# Designing an antibody against a DUF4160 protein

Our target is a DUF4160 domain-containing protein from Alphaproteobacteria: MPVIFRQDGFRFFFYSNEGSPLEPIHVHVRKGEGDAKFWLSPVGLAASDGFDARTLRQLEKIVQDRATFIERAWHEHFG

We start from this antibody Fv: VH: QITLKESGPTLVKPTQTLTLTCTFSGFSLATSRGSDSWIRQPPGKALEWLALISFYDRKINNPSLKSRLTVTKDTSKNQVVLTMTNMDPVDTATYYCARFKGDGPLHYWGQGTLVTVSS VL: DIQMTQSPSSLSTSVGDRVTITCRASQGIDKYLAWYQQKPGKAPKLLIYEASKLESGVASRFSGSGSGTDFTFTISSLQPEDVATYFCQQYLYDPLTFGQGTKLEIK

Structure prediction before any mutation:
Amino acid sequence: MPVIFRQDGFRFFFYSNEGSPLEPIHVHVRKGEGDAKFWLSPVGLAASDGFDARTLRQLEKIVQDRATFIERAWHEHFG
Amino acid sequence: QITLKESGPTLVKPTQTLTLTCTFSGFSLATSRGSDSWIRQPPGKALEWLALISFYDRKINNPSLKSRLTVTKDTSKNQVVLTMTNMDPVDTATYYCARFKGDGPLHYWGQGTLVTVSS
Amino acid sequence: DIQMTQSPSSLSTSVGDRVTITCRASQGIDKYLAWYQQKPGKAPKLLIYEASKLESGVASRFSGSGSGTDFTFTISSLQPEDVATYFCQQYLYDPLTFGQGTKLEIK
Repeated sequence: MPVIFRQDGFRFFFYSNEGSPLEPIHVHVRKGEGDAKFWLSPVGLAASDGFDARTLRQLEKIVQDRATFIERAWHEHFG
Repeated sequence: QITLKESGPTLVKPTQTLTLTCTFSGFSLATSRGSDSWIRQPPGKALEWLALISFYDRKINNPSLKSRLTVTKDTSKNQVVLTMTNMDPVDTATYYCARFKGDGPLHYWGQGTLVTVSS
Repeated sequence: DIQMTQSPSSLSTSVGDRVTITCRASQGIDKYLAWYQQKPGKAPKLLIYEASKLESGVASRFSGSGSGTDFTFTISSLQPEDVATYFCQQYLYDPLTFGQGTKLEIK
């Protein structure tokens, strides 16, 4: 499970591709017991557990600020 | 081989709207993942990134140019189009389109087109 | 926005000399830094990506190093055809940003 980057104690990563067809472009986020999933096109929350609303807004801004980088990493990982 | 070519007017009057087209050869925008950028360079000055549009139609404009920029994609013509409103002499520059390659940044560049803004 | 500051802004040196150009990011960009060469009247050419990886077909006299905020570009032995402007670019954060460039000339 490749970590794309870390910021503020959060890990941003992709799960290994286990199926076909691939889901729409997205990124997973983890810190401690908290998990979230964000879509990239457009950027938005897909699912979360264990993060409060303020944290989810912070995470969305991080995903927005690095969206081009995350999209490129997605293409490199999933082809 | 992948090539990019900018086309559009070379002379624009102040306040007019500039429309530039980047035409791609050697691959299909409809099926090739990646993202495409517009960059400009005033004569003798630094490069400035203007806008990006991705395969997923994700769009980003340089915030310093606010709402002057619109970037669109026409996959049936294999083209990306930049529209820039309210042109001013300070916007005189060579305009490039460029594309990311795999794990690298902007590998593919067009030859550029000089746009002069003058009355 | 991430500001990219290059040093020096211009450099004049002799064929065969070692050239060093630096680039500083206003905040950490990990290794996601590229170096481009631009000859007069031409489009930029990618030389180095991920701070230190040489792009295919690029001469081995070009190299790069660094991570985080401080990056270095080196030409081990300057050749006449290396007269150009060199610039860095970060590609971790949106919007993508370029350094101001370093104009390299031969004495």

The site is mostly helical, centered on target residues D65 to E76. The light chain, LC, covers D65, R66 and F69, while the heavy chain, HC, covers E71, H75 and E76. Both reach T68 and R72. Antibody residues always carry HC or LC, and the rest belong to the target. Numbering runs sequentially along each chain.

Every structure and binding change here is computed, with nothing measured at the bench. Each variant is built on the best design so far, the incumbent, and compared with it.

## LC Y93W

We begin with LC Y93W in CDR-L3, and predicted binding is reduced. Tyrosine lies against D65 and R66 and hydrogen-bonds to R66. Tryptophan keeps those neighbors without the bond, and its larger ring may fit this spot less comfortably. The starting design stays.

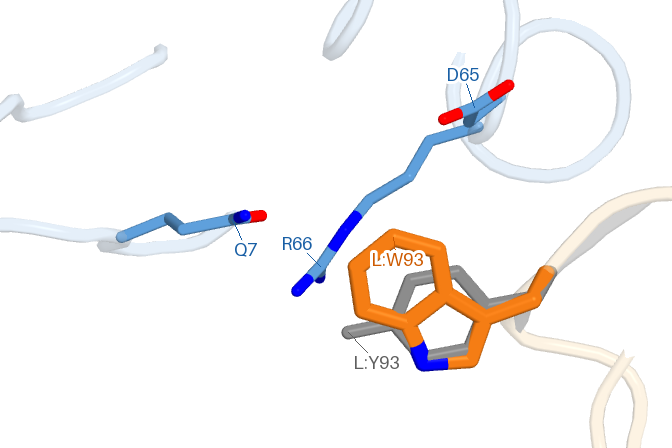
LC Y93W near Q7, D65 and R66, with the old side chain gray, the new one orange and target residues blue. Only one of the repeated predictions is pictured each time, with dashes for its possible hydrogen bonds; the discussion ignores those that don't recur across predictions.

## LC D94Y

Next door, LC D94Y is predicted to be severely damaging. Aspartate hydrogen-bonds to T68 and to the backbone of A67 and T68, while its own backbone pairs with that of D65. The tyrosine variant cannot be placed reliably, so we have no new contacts to read. Plausibly, a large ring cannot replace a small acceptor tucked against a helix backbone.

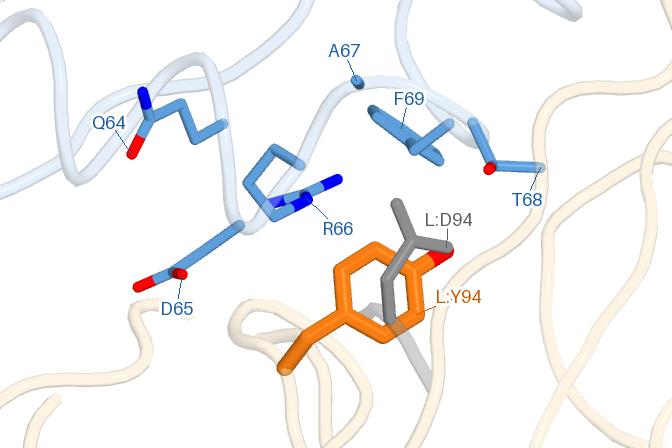
LC D94Y beside the target stretch from Q64 to F69.

## HC F55K

With HC F55K in CDR-H2, predicted binding is far weaker. Phenylalanine only grazes E71, and the lysine variant has no dependable modelled position, so contacts do not explain the drop. The ring might support the shape of its own loop.

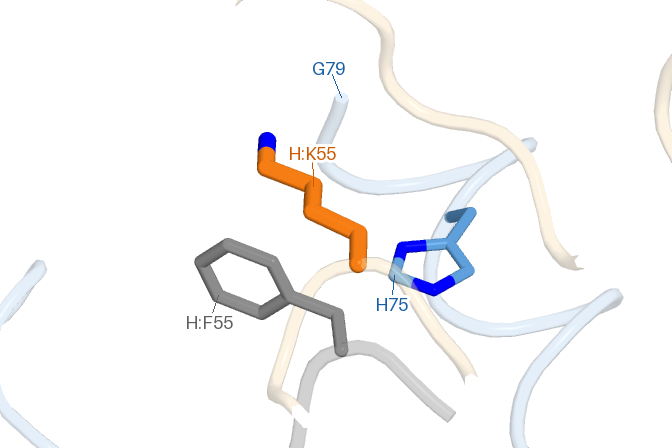
HC F55K with target H75 and G79.

## HC D103T and LC Y32F

Pairing HC D103T in CDR-H3 with LC Y32F in CDR-L1 leaves predicted binding essentially unchanged. Aspartate holds a negative charge near E76, itself negative, though a backbone hydrogen bond links them. Threonine removes both repulsion and bond, resting against A73 and E76. Either ring at LC 32 touches F69. Gains and losses may cancel, and neither swap is kept.

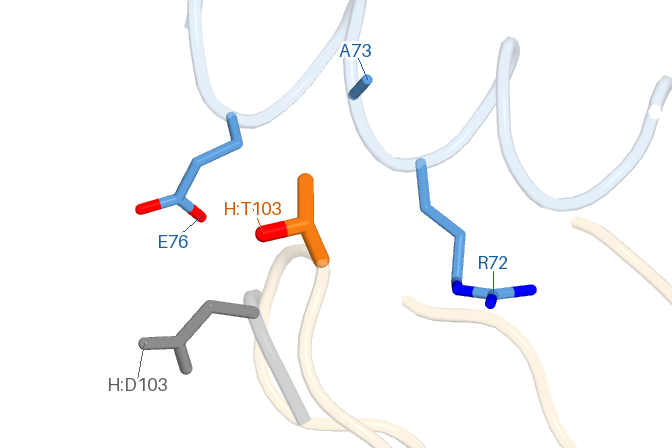
HC D103T with target R72, A73 and E76.

## HC G102N and HC D103Y

Together, HC G102N and HC D103Y are predicted to be tolerated, with no clear gain. At HC 102, glycine skims R72 and E76, and asparagine skims R72 and H75. The tyrosine leans on E76 without the backbone bond. Again, removing the acid seems insufficient, at least in this pairing, and the incumbent stands.

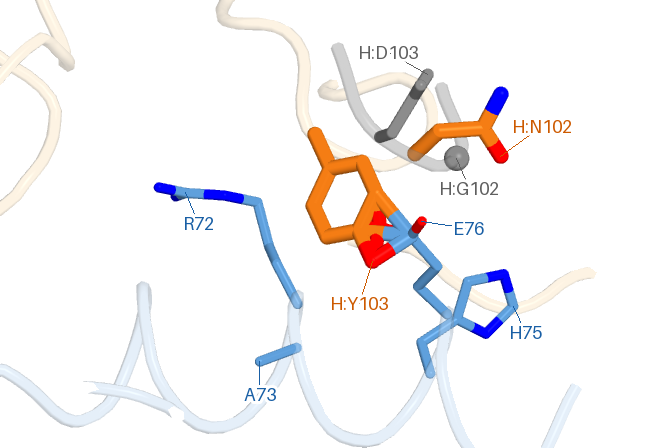
HC G102N and HC D103Y near R72, A73, H75 and E76.

## HC D103R

Now take HC D103R alone: predicted binding is improved. Arginine contacts A73 and E76, makes a backbone hydrogen bond with R72 and reaches out to bond with the backbone of I4. HC L52 also meets T68. The likely advantage is a long hydrogen-bond donor whose positive charge suits the neighborhood of E76. We carry this swap forward.

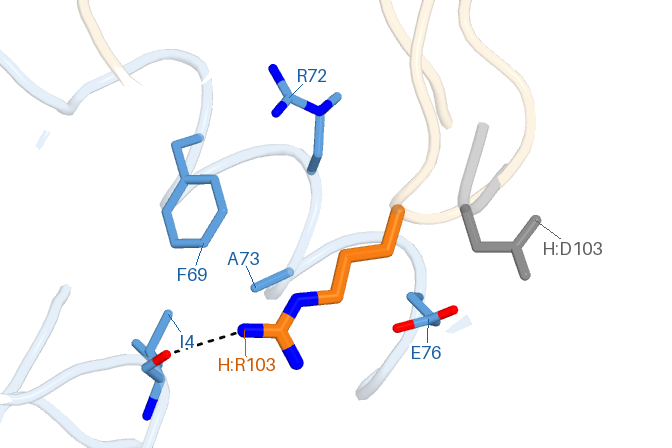
HC D103R among target I4, F69, R72, A73 and E76.

## HC G34Y and HC R58Q

The calculation disfavors HC G34Y in CDR-H1 combined with HC R58Q in CDR-H2. HC 34 stays at the fringe of E71 and H75. At HC 58, arginine's salt bridge to E71 and hydrogen bond to T68 give way to glutamine's bond with the L40 backbone. HC S54 also loses its bond to E71, although HC S35 gains one. The missing charge is a reasonable suspect, but we cannot separate the swaps.

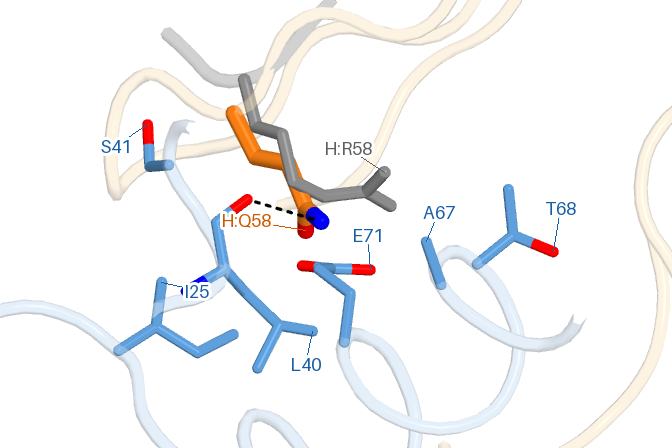
HC R58Q near target L40, S41, T68 and E71.

## HC R58F

By itself, HC R58F makes the antibody less likely to bind, by the model. The ring touches L40, A67, T68 and E71, but can form neither the salt bridge nor the hydrogen bond. Both replacements at HC 58 thus suggest that E71 is best met by a positive partner. Arginine stays.

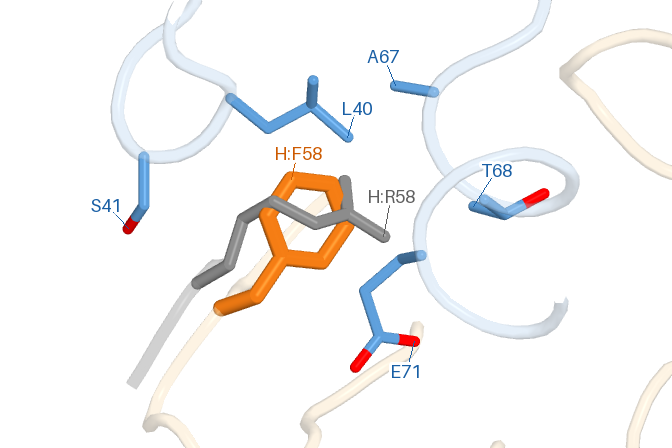
HC R58F with target L40, S41, A67, T68 and E71.

## HC Y56L and HC I60M

Still in CDR-H2, HC Y56L plus HC I60M gives stronger predicted binding. In the incumbent, tyrosine lies against W74 and H75 and hydrogen-bonds to W74. Leucine instead nestles among I25, E71 and H75, with a backbone bond to E71. HC F55 now touches H75 and HC R33 bonds to it, while HC R58 loses its bond to T68.

HC 60 only brushes T68 before and after. That points toward leucine's compact hydrophobic shape, but no variant isolates it. Both swaps join the incumbent.

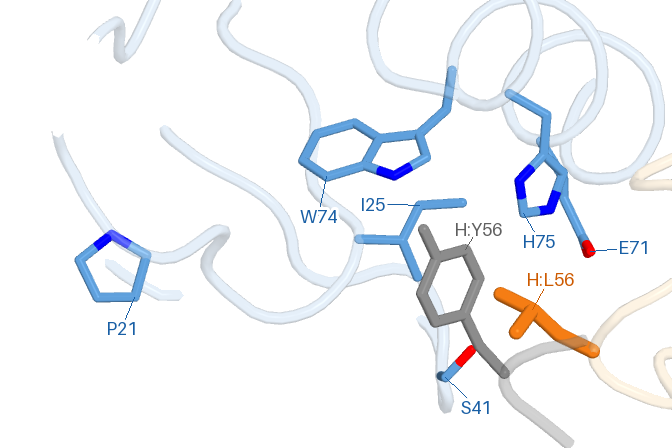
HC Y56L near target I25, E71, W74 and H75.

## HC L52W and LC L92Y

Predicted binding holds about level with HC L52W in CDR-H2 and LC L92Y in CDR-L3. Tryptophan keeps the T68 contact and adds E71. Tyrosine keeps F5, R66 and F69 and adds a hydrogen bond to R66. Meanwhile, HC L56 loses its bond to E71 and HC S35 leaves R72, perhaps offsetting those gains. We keep both leucines.

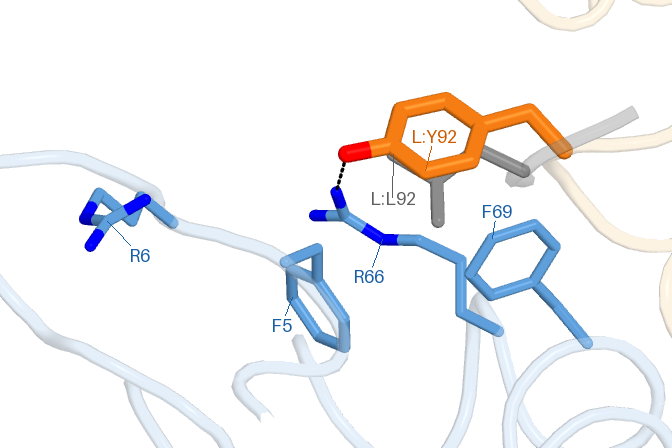
LC L92Y with target F5, R6, R66 and F69.

## HC F55Y

HC F55Y is predicted to be tolerated but brings no advantage. Either ring rests on H75, though the bond from HC R33 to H75 disappears. Set beside the lysine result, this suggests that the position suits an aromatic ring and has little use for a hydroxyl. Phenylalanine remains.

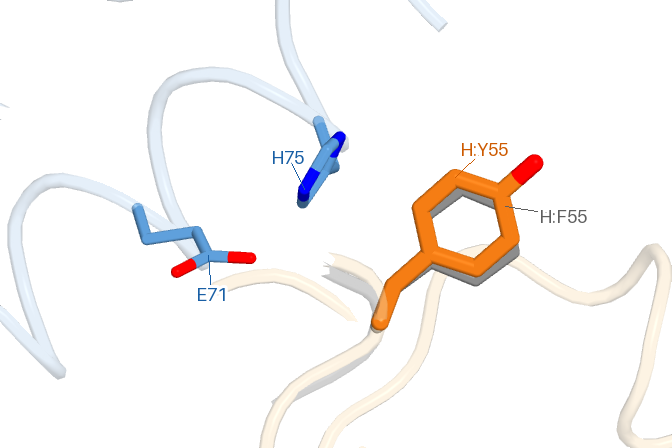
HC F55Y beside target E71 and H75.

## HC S35A

In CDR-H1, HC S35A weakens predicted binding. Serine and alanine both touch R72 and no other contact changes, so the interface offers no clear explanation. The hydroxyl may matter for local polarity or loop shape, and we retain it.

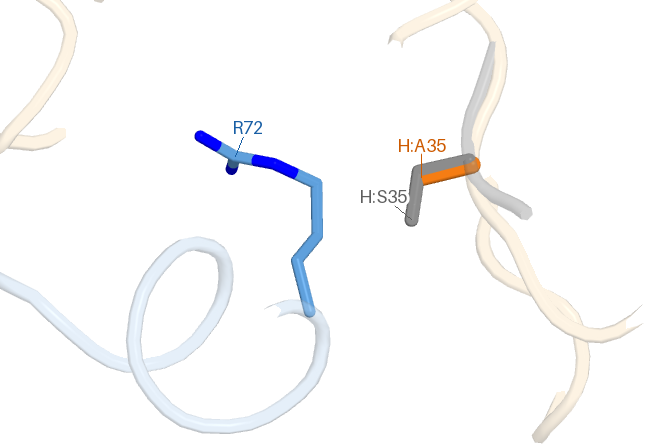
HC S35A next to target R72.

## LC Y93P

Back in CDR-L3, LC Y93P is favored by the calculation. By now the tyrosine hydrogen-bonds to Q7 and R66. Proline gives up those bonds and sits against D65 and R66. LC Y32 gains contact with F5, while LC D94 loses its bonds to the A67 and T68 backbone. Contacts alone hardly account for the gain. Proline is compact and restricts the backbone, so loop shape may matter more here than hydrogen bonding. This variant becomes the incumbent.

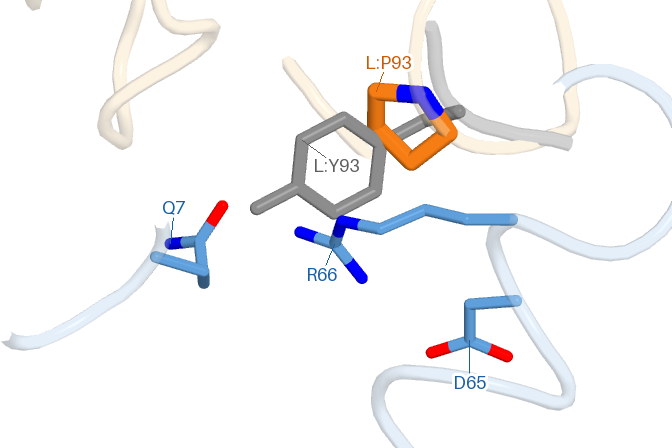
LC Y93P with target Q7, D65 and R66.

## HC R33Y and LC D94T

Combine HC R33Y in CDR-H1 with LC D94T, and predicted binding is sharply reduced. In the incumbent, the arginine hydrogen-bonds to H75, and the aspartate bonds to T68 and, backbone to backbone, D65. The variant yields no trustworthy arrangement to inspect. Since LC D94Y also fares badly, losing the aspartate is a plausible cause, but either swap could be responsible.

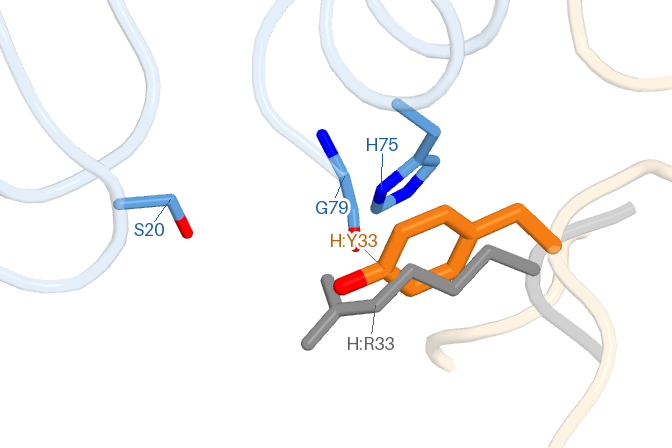
HC R33Y, overlaid on the earlier design's pose, near target S20, H75 and G79.

## LC D30M

LC D30M, in CDR-L1, is predicted to be damaging. Aspartate touches F5 and hydrogen-bonds to the backbone of R6. Methionine touches both residues without that bond, and LC Y32 loses F5. This target strand appears to prefer a polar acceptor to a hydrophobic chain, and the swap is dropped.

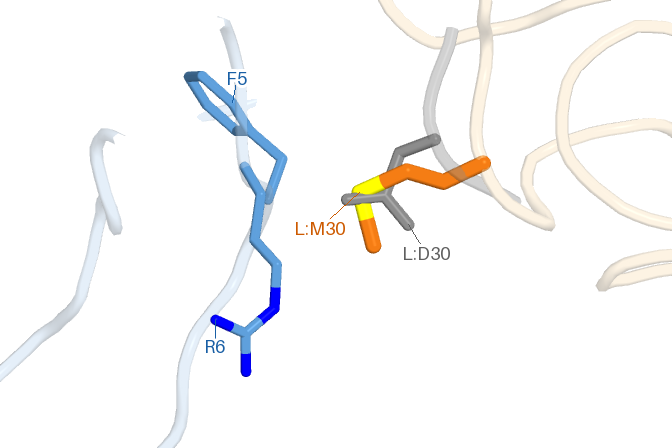
LC D30M beside target F5 and R6.

## What this target wants

The best design carries HC Y56L, HC I60M, HC D103R and LC Y93P. Its interface is modelled with confidence, and its predicted binding is far stronger than at the start.

Here is its sequence: VH: QITLKESGPTLVKPTQTLTLTCTFSGFSLATSRGSDSWIRQPPGKALEWLALISFLDRKMNNPSLKSRLTVTKDTSKNQVVLTMTNMDPVDTATYYCARFKGRGPLHYWGQGTLVTVSS VL: DIQMTQSPSSLSTSVGDRVTITCRASQGIDKYLAWYQQKPGKAPKLLIYEASKLESGVASRFSGSGSGTDFTFTISSLQPEDVATYFCQQYLPDPLTFGQGTKLEIK

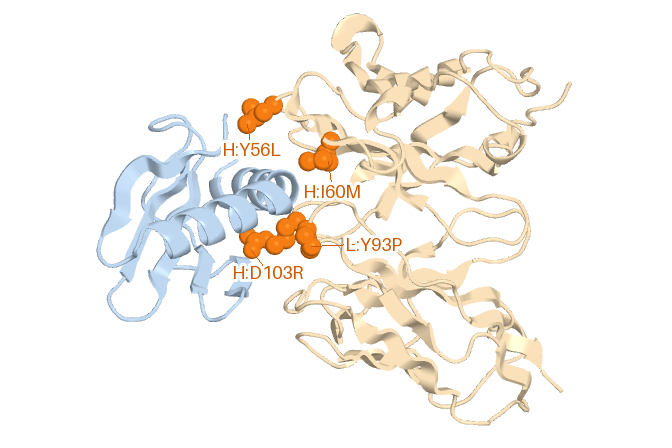
The whole final complex, with the target pale blue, the antibody pale orange and side chains changed from the start as orange spheres.

The predictions favor positive partners for the target's acids: in the final model, HC R58 forms a salt bridge with E71, as HC R103 does with E76. Around H75 they favor an aromatic ring at HC 55 and leucine at HC 56, the latter tested only alongside HC M60. They also favor serine at HC 35 beside R72, proline at LC 93 against D65 and R66, and aspartates at LC 30 and LC 94 to accept hydrogen bonds from the R6 backbone and T68.

The same predictions argue against lysine at HC 55, tryptophan at LC 93, an uncharged residue at HC 58, and giving up those small polar side chains. Larger rings at HC 52 and LC 92, tried together, bring new contacts but no predicted benefit.